# Reading a nanobody interface with UPF0235 protein Avin_03050

A phenylalanine on a strand of the target, UPF0235 protein Avin_03050, offers a binder both an aromatic side chain and a backbone available for hydrogen bonding. Nearby lie part of a helix and a largely nonpolar loop containing prolines.

Target sequence: MSWYRWDGEDLILACHLQPKASKDEFAGLHGERLKIRLTAPPVEGKANAHLLAFLAGVFGVPKSQVSLESGESNRQKRVRIRRPRQLPALPGLAPRPDA

Starting nanobody (VHH): EVQLVESGGGLVQPGGSLRLSCAASGRTSSINFMAWYRQAPGKGRELVAGIGRYGLTAYADSVKGRFTISRDNAKNTLYLQMNSLRPEDTAVYYCAATTLPNWDYAVTSPEAYAYWGQGTLVTVSS

Structure prediction before any mutation:
């Protein structure tokens, strides 16, 4: 199982969120999830909004193109990134396959 | 262009420590991954440690638990803290950078890297 998949032009991420960190960063792959540390407080709506903003910046898209599909009150989150304009260097992450 | 300048190499006894620095300058905003490679006499360059733009690190098995890679974004400087040094760590250590966003290529192949420093010699000997 992979921590990400392509759904057409969109990238779906399986994430594990750690709020209240000293900086925003990727912290590793744990099984099927990308571990993400965020400076946001451990308040559900604020942490979610911060996560979406962080991923928007990383993948080069407006925040409106990043949405939380599941895990609103759970540290395990599924995030959709619509038509990412750039990919960060992360283990196993590859460009969208053609056709 | 990106320029990389290493410093901090030297002679150290087994069990000792060194901290390597790599100052990066130029168009550093396009760098996606930085790494330390090393080359012992008669051998190829091998990855020691790497760090991605967003904080994720990789280490060679032979240095895990002894070496720590880090980056100071304000100074555009990459560091390698080397503890518990062994004679087998003797090599020229190189700083390298790539603009490519492919983690797997960056951690397996020195050919992924467009930018290299001149190297700094580390000798671990009694």
């Amino acid at each position: 199982m992979s921590w990400y998949r392509w759904d057409g032009e969109d990238l779906i991420l399986a994430c594990h969120l750690q709020p209240k960190a000293s900086k925003d960063e990727f912290a590793g792959l744990h099984g099927e999830r990308l571990k993400i540390r965020l400076t946001a407080p451990p308040v559900e709506g604020k942490a979610n909004a911060h996560l979406l903003a962080f991923l928007a910046g990383v993948f080069g898209v407006p925040k409106s193109q990043v949405s939380l599909e599941s895990g609103e009150s759970n540290r395990q989150k599924r995030v959709r990134i619509r038509r990412p304009r750039q990919l960060p260097a992360l283990p196993g992450l590859a460009p969208r396959p053609d056709a | 262009e990106v320029q990389l300048v290493e410093s901090g190499g030297g002679l150290v006894q087994p069990g000792g420590s060194l901290r390597l620095s790599c100052a990066a300058s130029g168009r550093t905003s396009s760098i996606n991954f930085m790494a330390w490679y090393r080359q012992a006499p008669g051998k190829g360059r091998e990855l020691v440690a790497g760090i991605g733009r967003y904080g994720l690190t990789a280490y060679a098995d032979s240095v895990k638990g002894r070496f720590t890679i880090s980056r100071d974004n304000a100074k555009n400087t990459l560091y390698l803290q080397m503890n518990s040094l062994r004679p087998e760590d003797t090599a020229v250590y190189y700083c390298a950078a790539t603009t490519l966003p492919n983690w797997d290529y960056a951690v397996t192949s020195p050919e992924a890297y467009a930018y290299w420093g001149q190297g700094t010699l580390v000798t671990v000997s009694s």

All structures and binding outcomes here are computed rather than measured. Numbering runs sequentially along each chain, without an antibody scheme.

At the start, binder Tyr54 in CDR2 makes a backbone-to-backbone hydrogen bond with that phenylalanine, Phe26, and rests against target Phe26, Val58 and Pro88. Binder Leu56 meets target Gly28 and Pro91. In CDR3, Trp103 lies against the target loop, and Asp104 hydrogen-bonds to the backbone of target Gly92.

Each variant is built from the parent sequence, the best binder so far, and compared with it. Only swaps that improve the prediction carry forward.

## 1. L56N

Is L56N a gain-of-affinity swap? No, predicted affinity falls sharply. Binder Leu56 sits against target Gly28 and Pro91, whereas the asparagine variant has no reliable pose. A polar amide is probably a poor partner for this nonpolar patch.

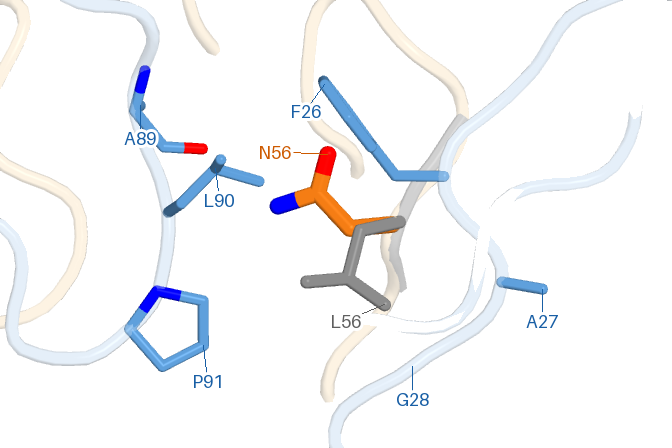
L56N overlaid on the parent's pose near target Gly28 and Pro91, with the old side chain gray, the new one orange and target residues blue. Throughout, dashed lines are the polar contacts of just the one model drawn; the discussion ignores those that don't recur across predictions.

## 2. N32L and G55K

With N32L and G55K, is binding tightened or loosened? Greatly loosened, by the look of the prediction. Asn32 in CDR1 only grazes target Ala89, and Gly55 in CDR2 grazes target Glu25 and Phe26. With both replaced, the binder cannot be placed confidently, and neither swap can be singled out.

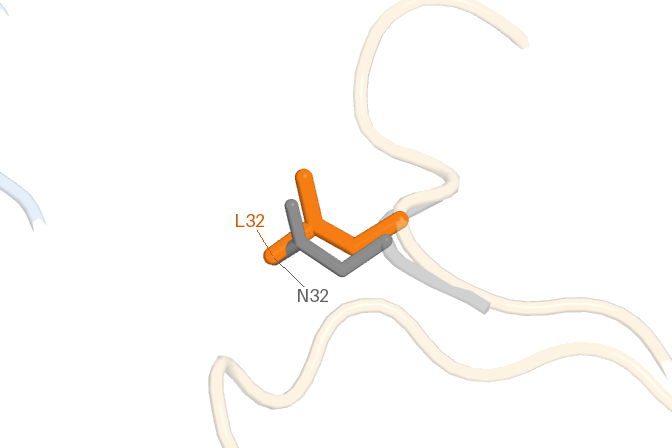
N32L overlaid on the parent's pose, with no target residue close enough to draw.

## 3. P101F

Does P101F cost us anything in binding? No, predicted binding holds about level. Pro101 in CDR3 brushes target Leu87, Pro88 and Ala89. The larger phenylalanine settles against target Leu87 and Pro95, while binder Tyr54 gains contact with target Phe54. The added packing brings no clear benefit, so Pro101 stays.

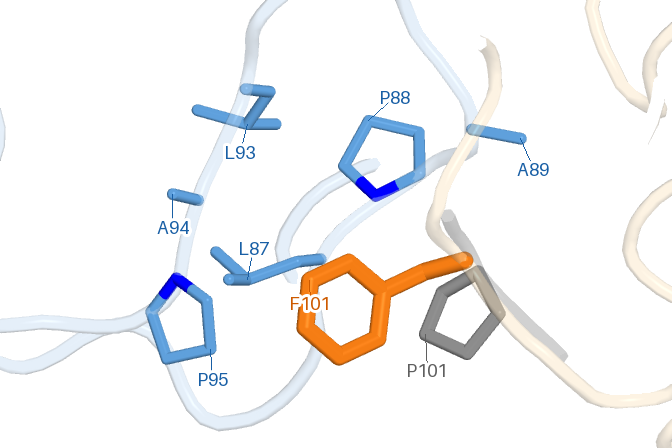
P101F beside target Leu87, Pro88, Ala89 and Pro95.

## 4. W103G

Does W103G raise affinity? No, it greatly reduces computed affinity. Binder Trp103 covers target Ala89, Leu90 and Pro91, and with glycine no convincing complex emerges. Removing the side chain presumably takes away a broad nonpolar face that suits this loop.

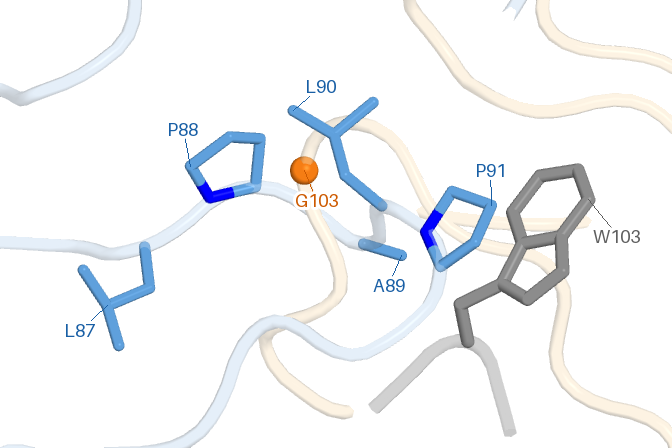
W103G overlaid on the parent's pose, along target Leu87 through Pro91.

## 5. L56M

With L56M, is binding tightened or loosened? Tightened, according to the prediction. Binder Met56 keeps leucine's contacts with target Gly28 and Pro91 and adds Phe26 and Leu90. Methionine is longer, unbranched and flexible, which may let it fit more closely between the target's strand and loop. Met56 joins the parent sequence.

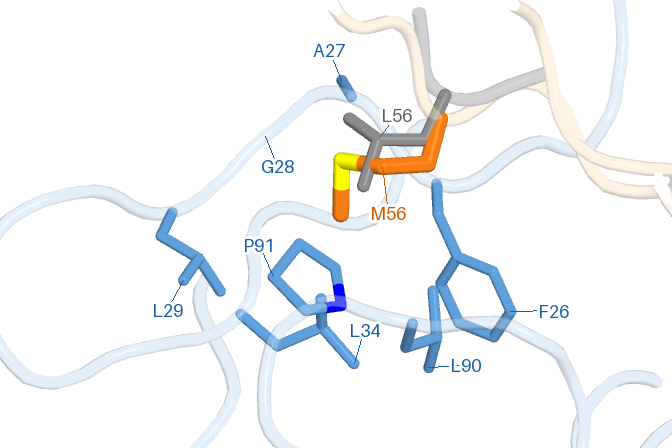
L56M among target Phe26, Gly28, Leu90 and Pro91.

## 6. W103S

Does W103S cost us binding? Yes, much of the predicted binding is lost. The parent's Trp103 rests on target Ala89, Leu90 and Pro91, but the serine variant finds no dependable placement. A small, polar side chain seems unable to stand in for the indole ring.

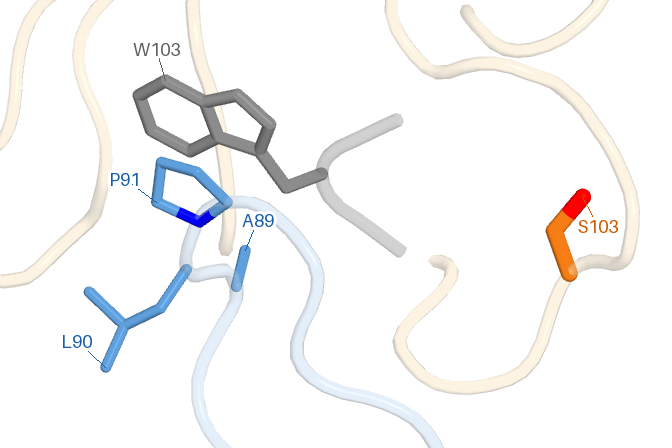
W103S overlaid on the parent's pose, beside target Ala89, Leu90 and Pro91.

## 7. W103L and D104S

Are W103L and D104S a gain-of-affinity pair? No, modelled affinity drops steeply. The swaps replace both the ring lying on target Ala89 through Pro91 and the carboxylate bonded to the backbone of target Gly92, leaving no trustworthy pose. Leucine is nonpolar but offers less surface than tryptophan; either swap could contribute.

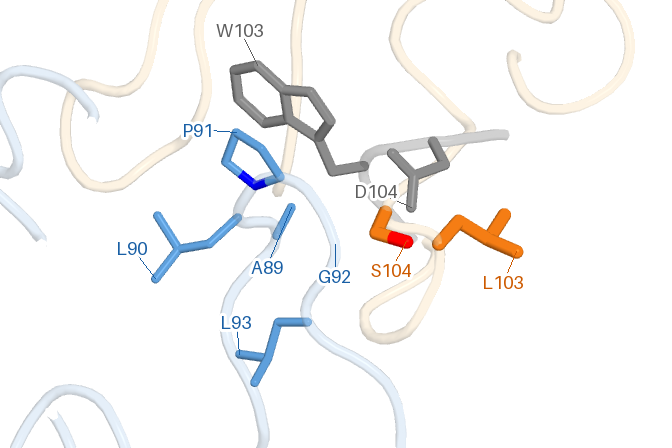
W103L and D104S overlaid on the parent's pose, along target Ala89 through Leu93.

## 8. G55R

Does G55R tighten or loosen binding? It loosens predicted binding considerably. Binder Gly55 only skims target Glu25 and Phe26, yet arginine leaves the pose uncertain. There may be little room here for a side chain, or CDR2 may need a backbone turn that glycine adopts most easily.

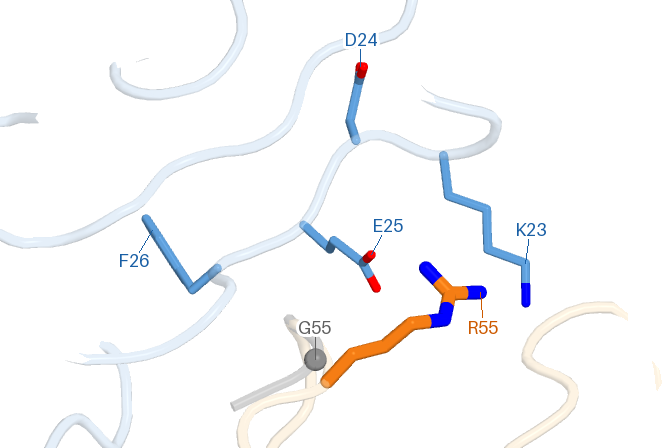
G55R near target Lys23, Asp24, Glu25 and Phe26.

## 9. G55P and W103Y

Do G55P and W103Y cost us anything? Yes, a large loss of binding is predicted. In the parent, Gly55 brushes the target strand and Trp103 covers the target loop; the variant has no reliable placement. Proline restricts the backbone and tyrosine offers a smaller ring, but their effects are not separated here.

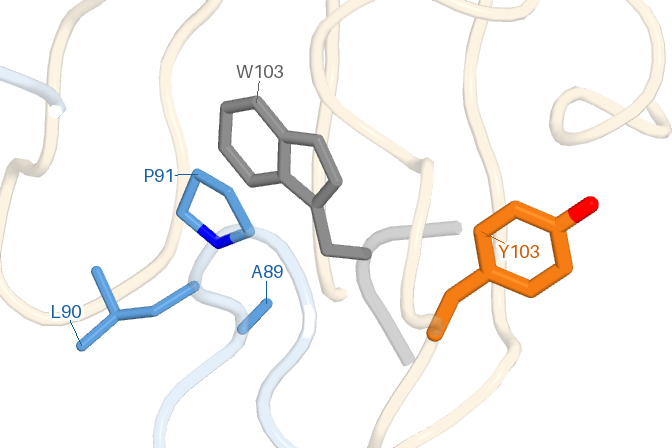
W103Y beside target Ala89, Leu90 and Pro91.

## 10. W103F

Is W103F a gain-of-affinity swap? No, expected affinity is far lower. Phenylalanine keeps an aromatic ring where binder Trp103 meets target Ala89, Leu90 and Pro91, yet no convincing pose results. Aromatic character alone appears insufficient, suggesting that the size and shape of the indole matter.

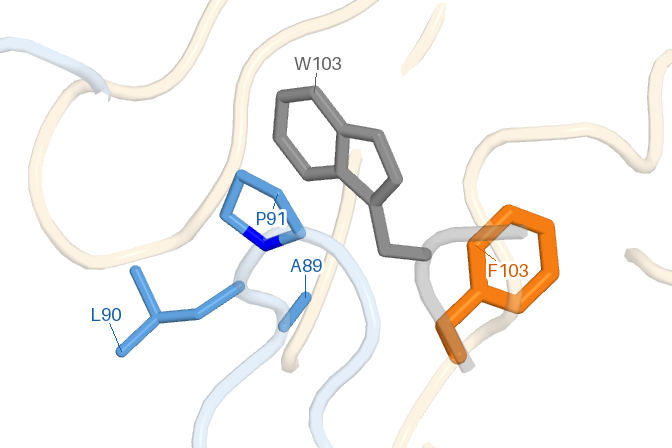
W103F next to target Ala89, Leu90 and Pro91.

## 11. M56V

With M56V, is binding tightened or loosened? Much loosened, as modelled. Binder Met56 spans target Phe26, Gly28, Leu90 and Pro91, whereas the valine variant cannot be positioned with confidence. Valine is also nonpolar, but it is short and branches next to the backbone, so it probably lacks the reach.

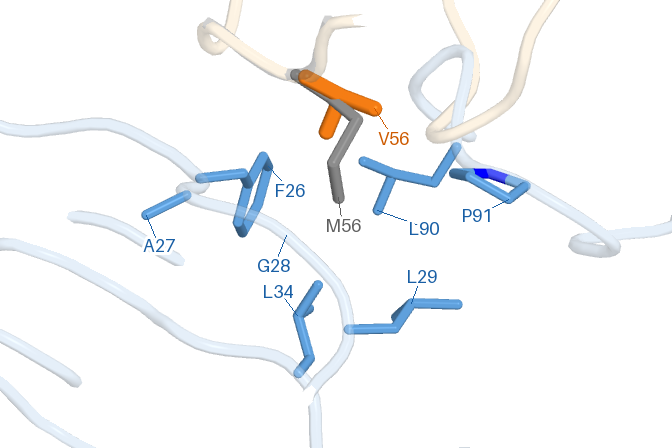
M56V overlaid on the parent's pose, among target Phe26, Gly28, Leu90 and Pro91.

## 12. P101T

Does P101T cost us anything in binding? No, it gains predicted binding. Like proline, binder Thr101 touches target Leu87, Pro88 and Ala89 only lightly, and it now brushes Leu90 too. So small a change in contacts hardly explains the gain, though a freer CDR3 backbone might help. Thr101 joins Met56 in the parent sequence.

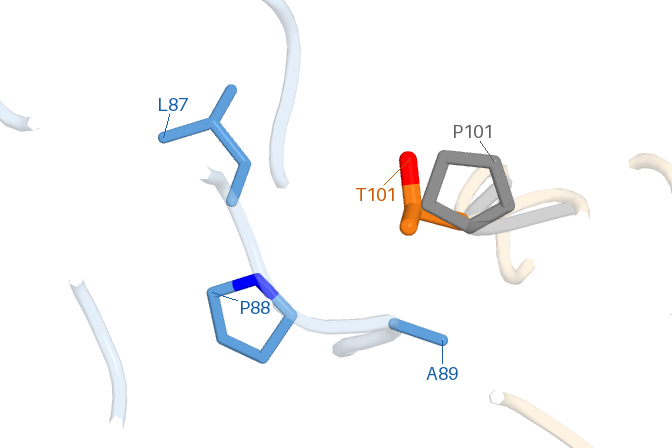
P101T beside target Leu87, Pro88 and Ala89.

## 13. Y54V

Does Y54V improve affinity? No, computed affinity falls a long way. Binder Tyr54 hydrogen-bonds to target Phe26 and nestles against Phe26, Val58 and Pro88; with valine, the pose becomes unreliable. Valine could in principle make the same backbone bond, so the missing ring is the likelier cause.

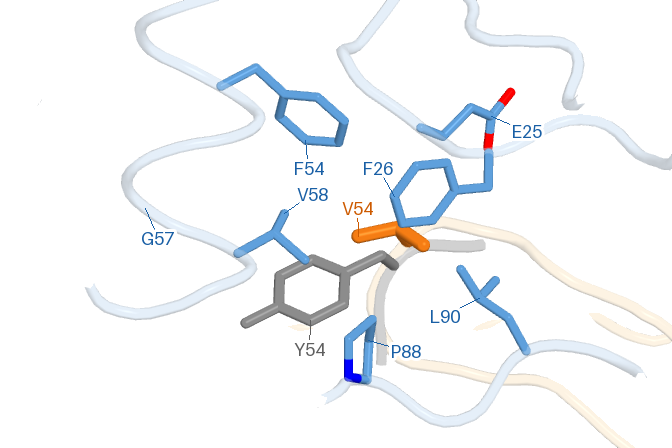
Y54V overlaid on the parent's pose, near target Phe26, Phe54, Val58 and Pro88.

## 14. G55T

Is binding tighter or looser with G55T? Far looser, the prediction suggests. The parent's Gly55 lightly touches target Glu25 and Phe26, and threonine yields no dependable complex. A modest, neutral side chain thus shares arginine's fate, which points to space or backbone shape more than to charge.

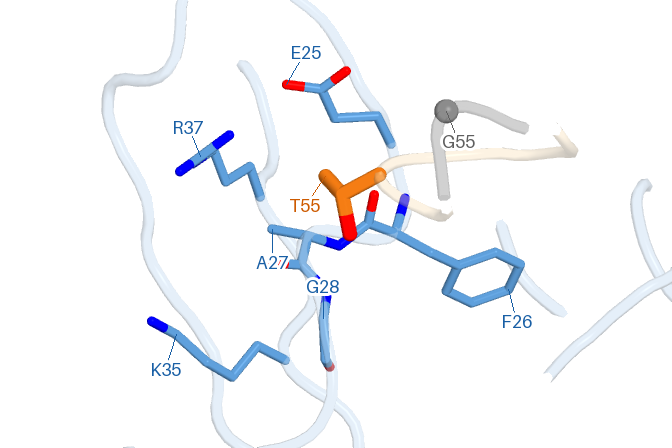
G55T overlaid on the parent's pose, near target Glu25, Phe26, Lys35 and Arg37.

## 15. T101M

Does T101M carry a cost in binding? Yes, the predicted cost is large. Binder Met101 leans on target Gln86 and Leu87, replacing threonine's light contacts from Leu87 through Leu90. The contacts do not readily explain the loss, and neither does bulk alone, since phenylalanine does about as well as proline here.

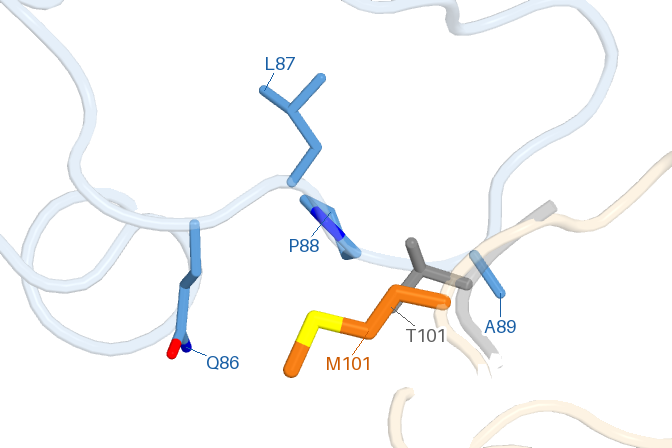
T101M beside target Gln86, Leu87, Pro88 and Ala89.

## 16. M56W

Is M56W a gain-of-affinity swap? No, it strongly reduces predicted affinity. Binder Trp56 makes a backbone-to-backbone hydrogen bond with target Phe26 and lies against Gly28, Leu29, Leu34 and Pro91. However, methionine's packing against target Phe26 and Leu90 is gone. The rigid ring may fit poorly between strand and loop, despite its new neighbors.

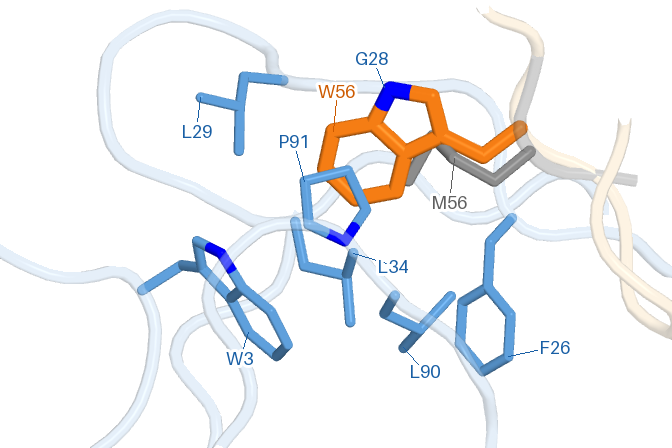
M56W among target Phe26, Gly28, Leu29, Leu34, Leu90 and Pro91.

## 17. D104E and A106L

With D104E and A106L, is binding tightened or loosened? Tightened, by the look of the model. In the current parent, Asp104 only grazes target Pro91 and Gly92, whereas the longer Glu104 hydrogen-bonds to the Gly92 backbone. Also in CDR3, Leu106 brushes target Ala89, while alanine has no consistent contact.

Elsewhere, binder Tyr54 gains target Phe54, and binder Thr101 settles onto target Pro88 and Ala89. The interface may seat more snugly, although neither swap can claim the credit alone. Both enter the parent sequence.

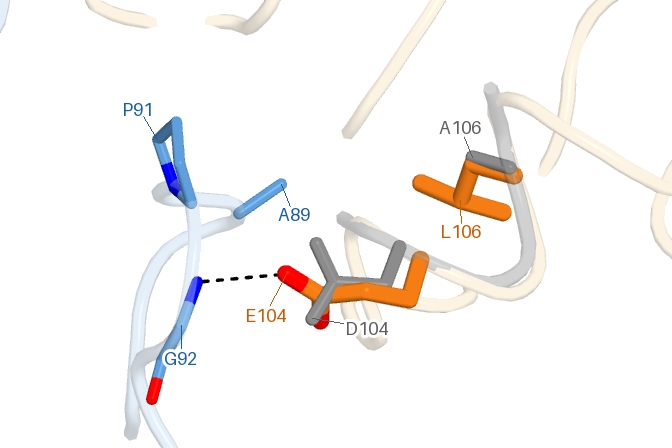
D104E and A106L near target Ala89, Pro91 and Gly92.

## 18. Y54V and W103H

Do Y54V and W103H cost us binding? Yes, computed binding suffers heavily. The binder gives up the tyrosine against target Phe26, Phe54, Val58 and Pro88 and the tryptophan against Ala89 through Pro91, and no credible pose remains. Y54V is damaging alone in variant 13, so the effect of the smaller, more polar histidine is unresolved.

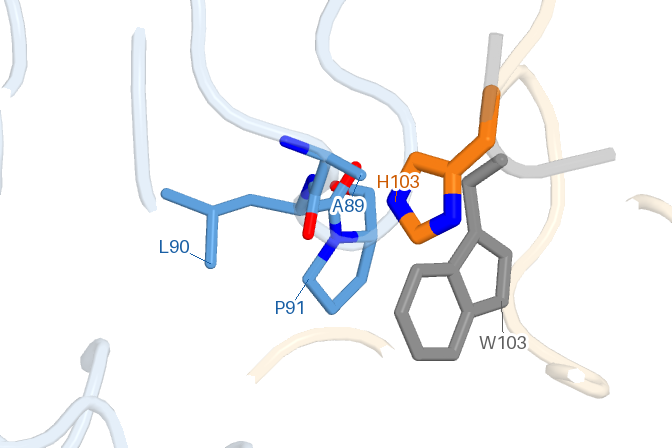
W103H beside target Ala89, Leu90 and Pro91.

## 19. Y54H and E104D

Do Y54H and E104D bring a gain of affinity? No, predicted affinity is much reduced. Binder His54 retains the backbone bond to target Phe26 and contact with Phe26 and Val58, but loses target Phe54 and Pro88. Binder Asp104 loses the bond to target Gly92, and the pose shifts. Both side chains are shorter and may lack reach, but their shares of the loss are unknown.

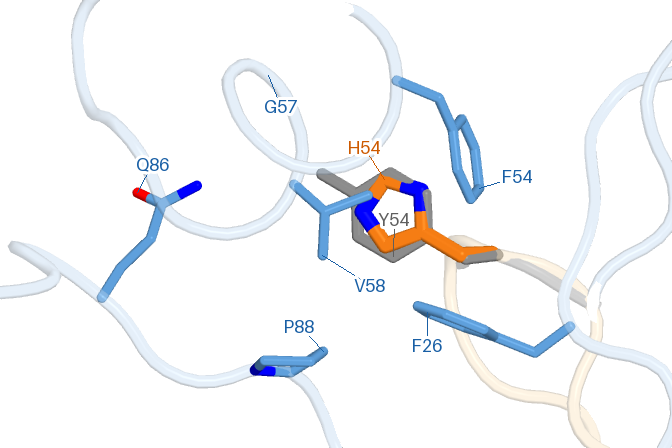
Y54H near target Phe26, Phe54, Val58 and Pro88.

## The best design

Variant 17, carrying L56M, P101T, D104E and A106L, is the best overall. Its predicted binding is far better than that of the starting nanobody, and its interface is modelled with confidence.

Final sequence: EVQLVESGGGLVQPGGSLRLSCAASGRTSSINFMAWYRQAPGKGRELVAGIGRYGMTAYADSVKGRFTISRDNAKNTLYLQMNSLRPEDTAVYYCAATTLTNWEYLVTSPEAYAYWGQGTLVTVSS

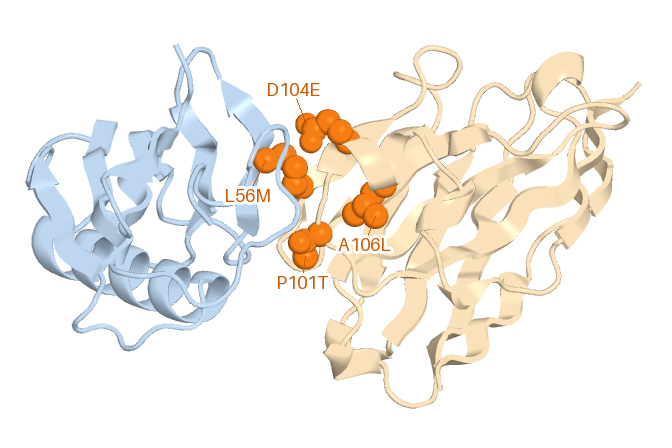
The whole final complex, with the target pale blue, the binder pale orange and side chains that differ from the start as orange spheres.

## What this target wants from a binder

The predictions favor closely fitted nonpolar packing, carried by binder positions 54, 56 and 103, together with hydrogen bonds to the target's backbone.

In CDR2, they favor tyrosine at 54, pairing its backbone with target Phe26 while reaching the helix and Pro88. Glycine is preferred at 55, despite its scant contact. At 56, flexible methionine bridges strand and loop, with leucine second; avoid polar asparagine, short valine and bulky tryptophan.

In CDR3, they favor tryptophan at 103, across target Ala89, Leu90 and Pro91, where even phenylalanine falls far short. Position 101 does best with threonine, tolerates proline or phenylalanine, and does poorly with methionine. Glutamate at 104, reaching the backbone of target Gly92, is favored in combination with leucine at 106.

Above all, the predictions advise against shrinking the binder's aromatic residues at 54 and 103 or adding a side chain at 55.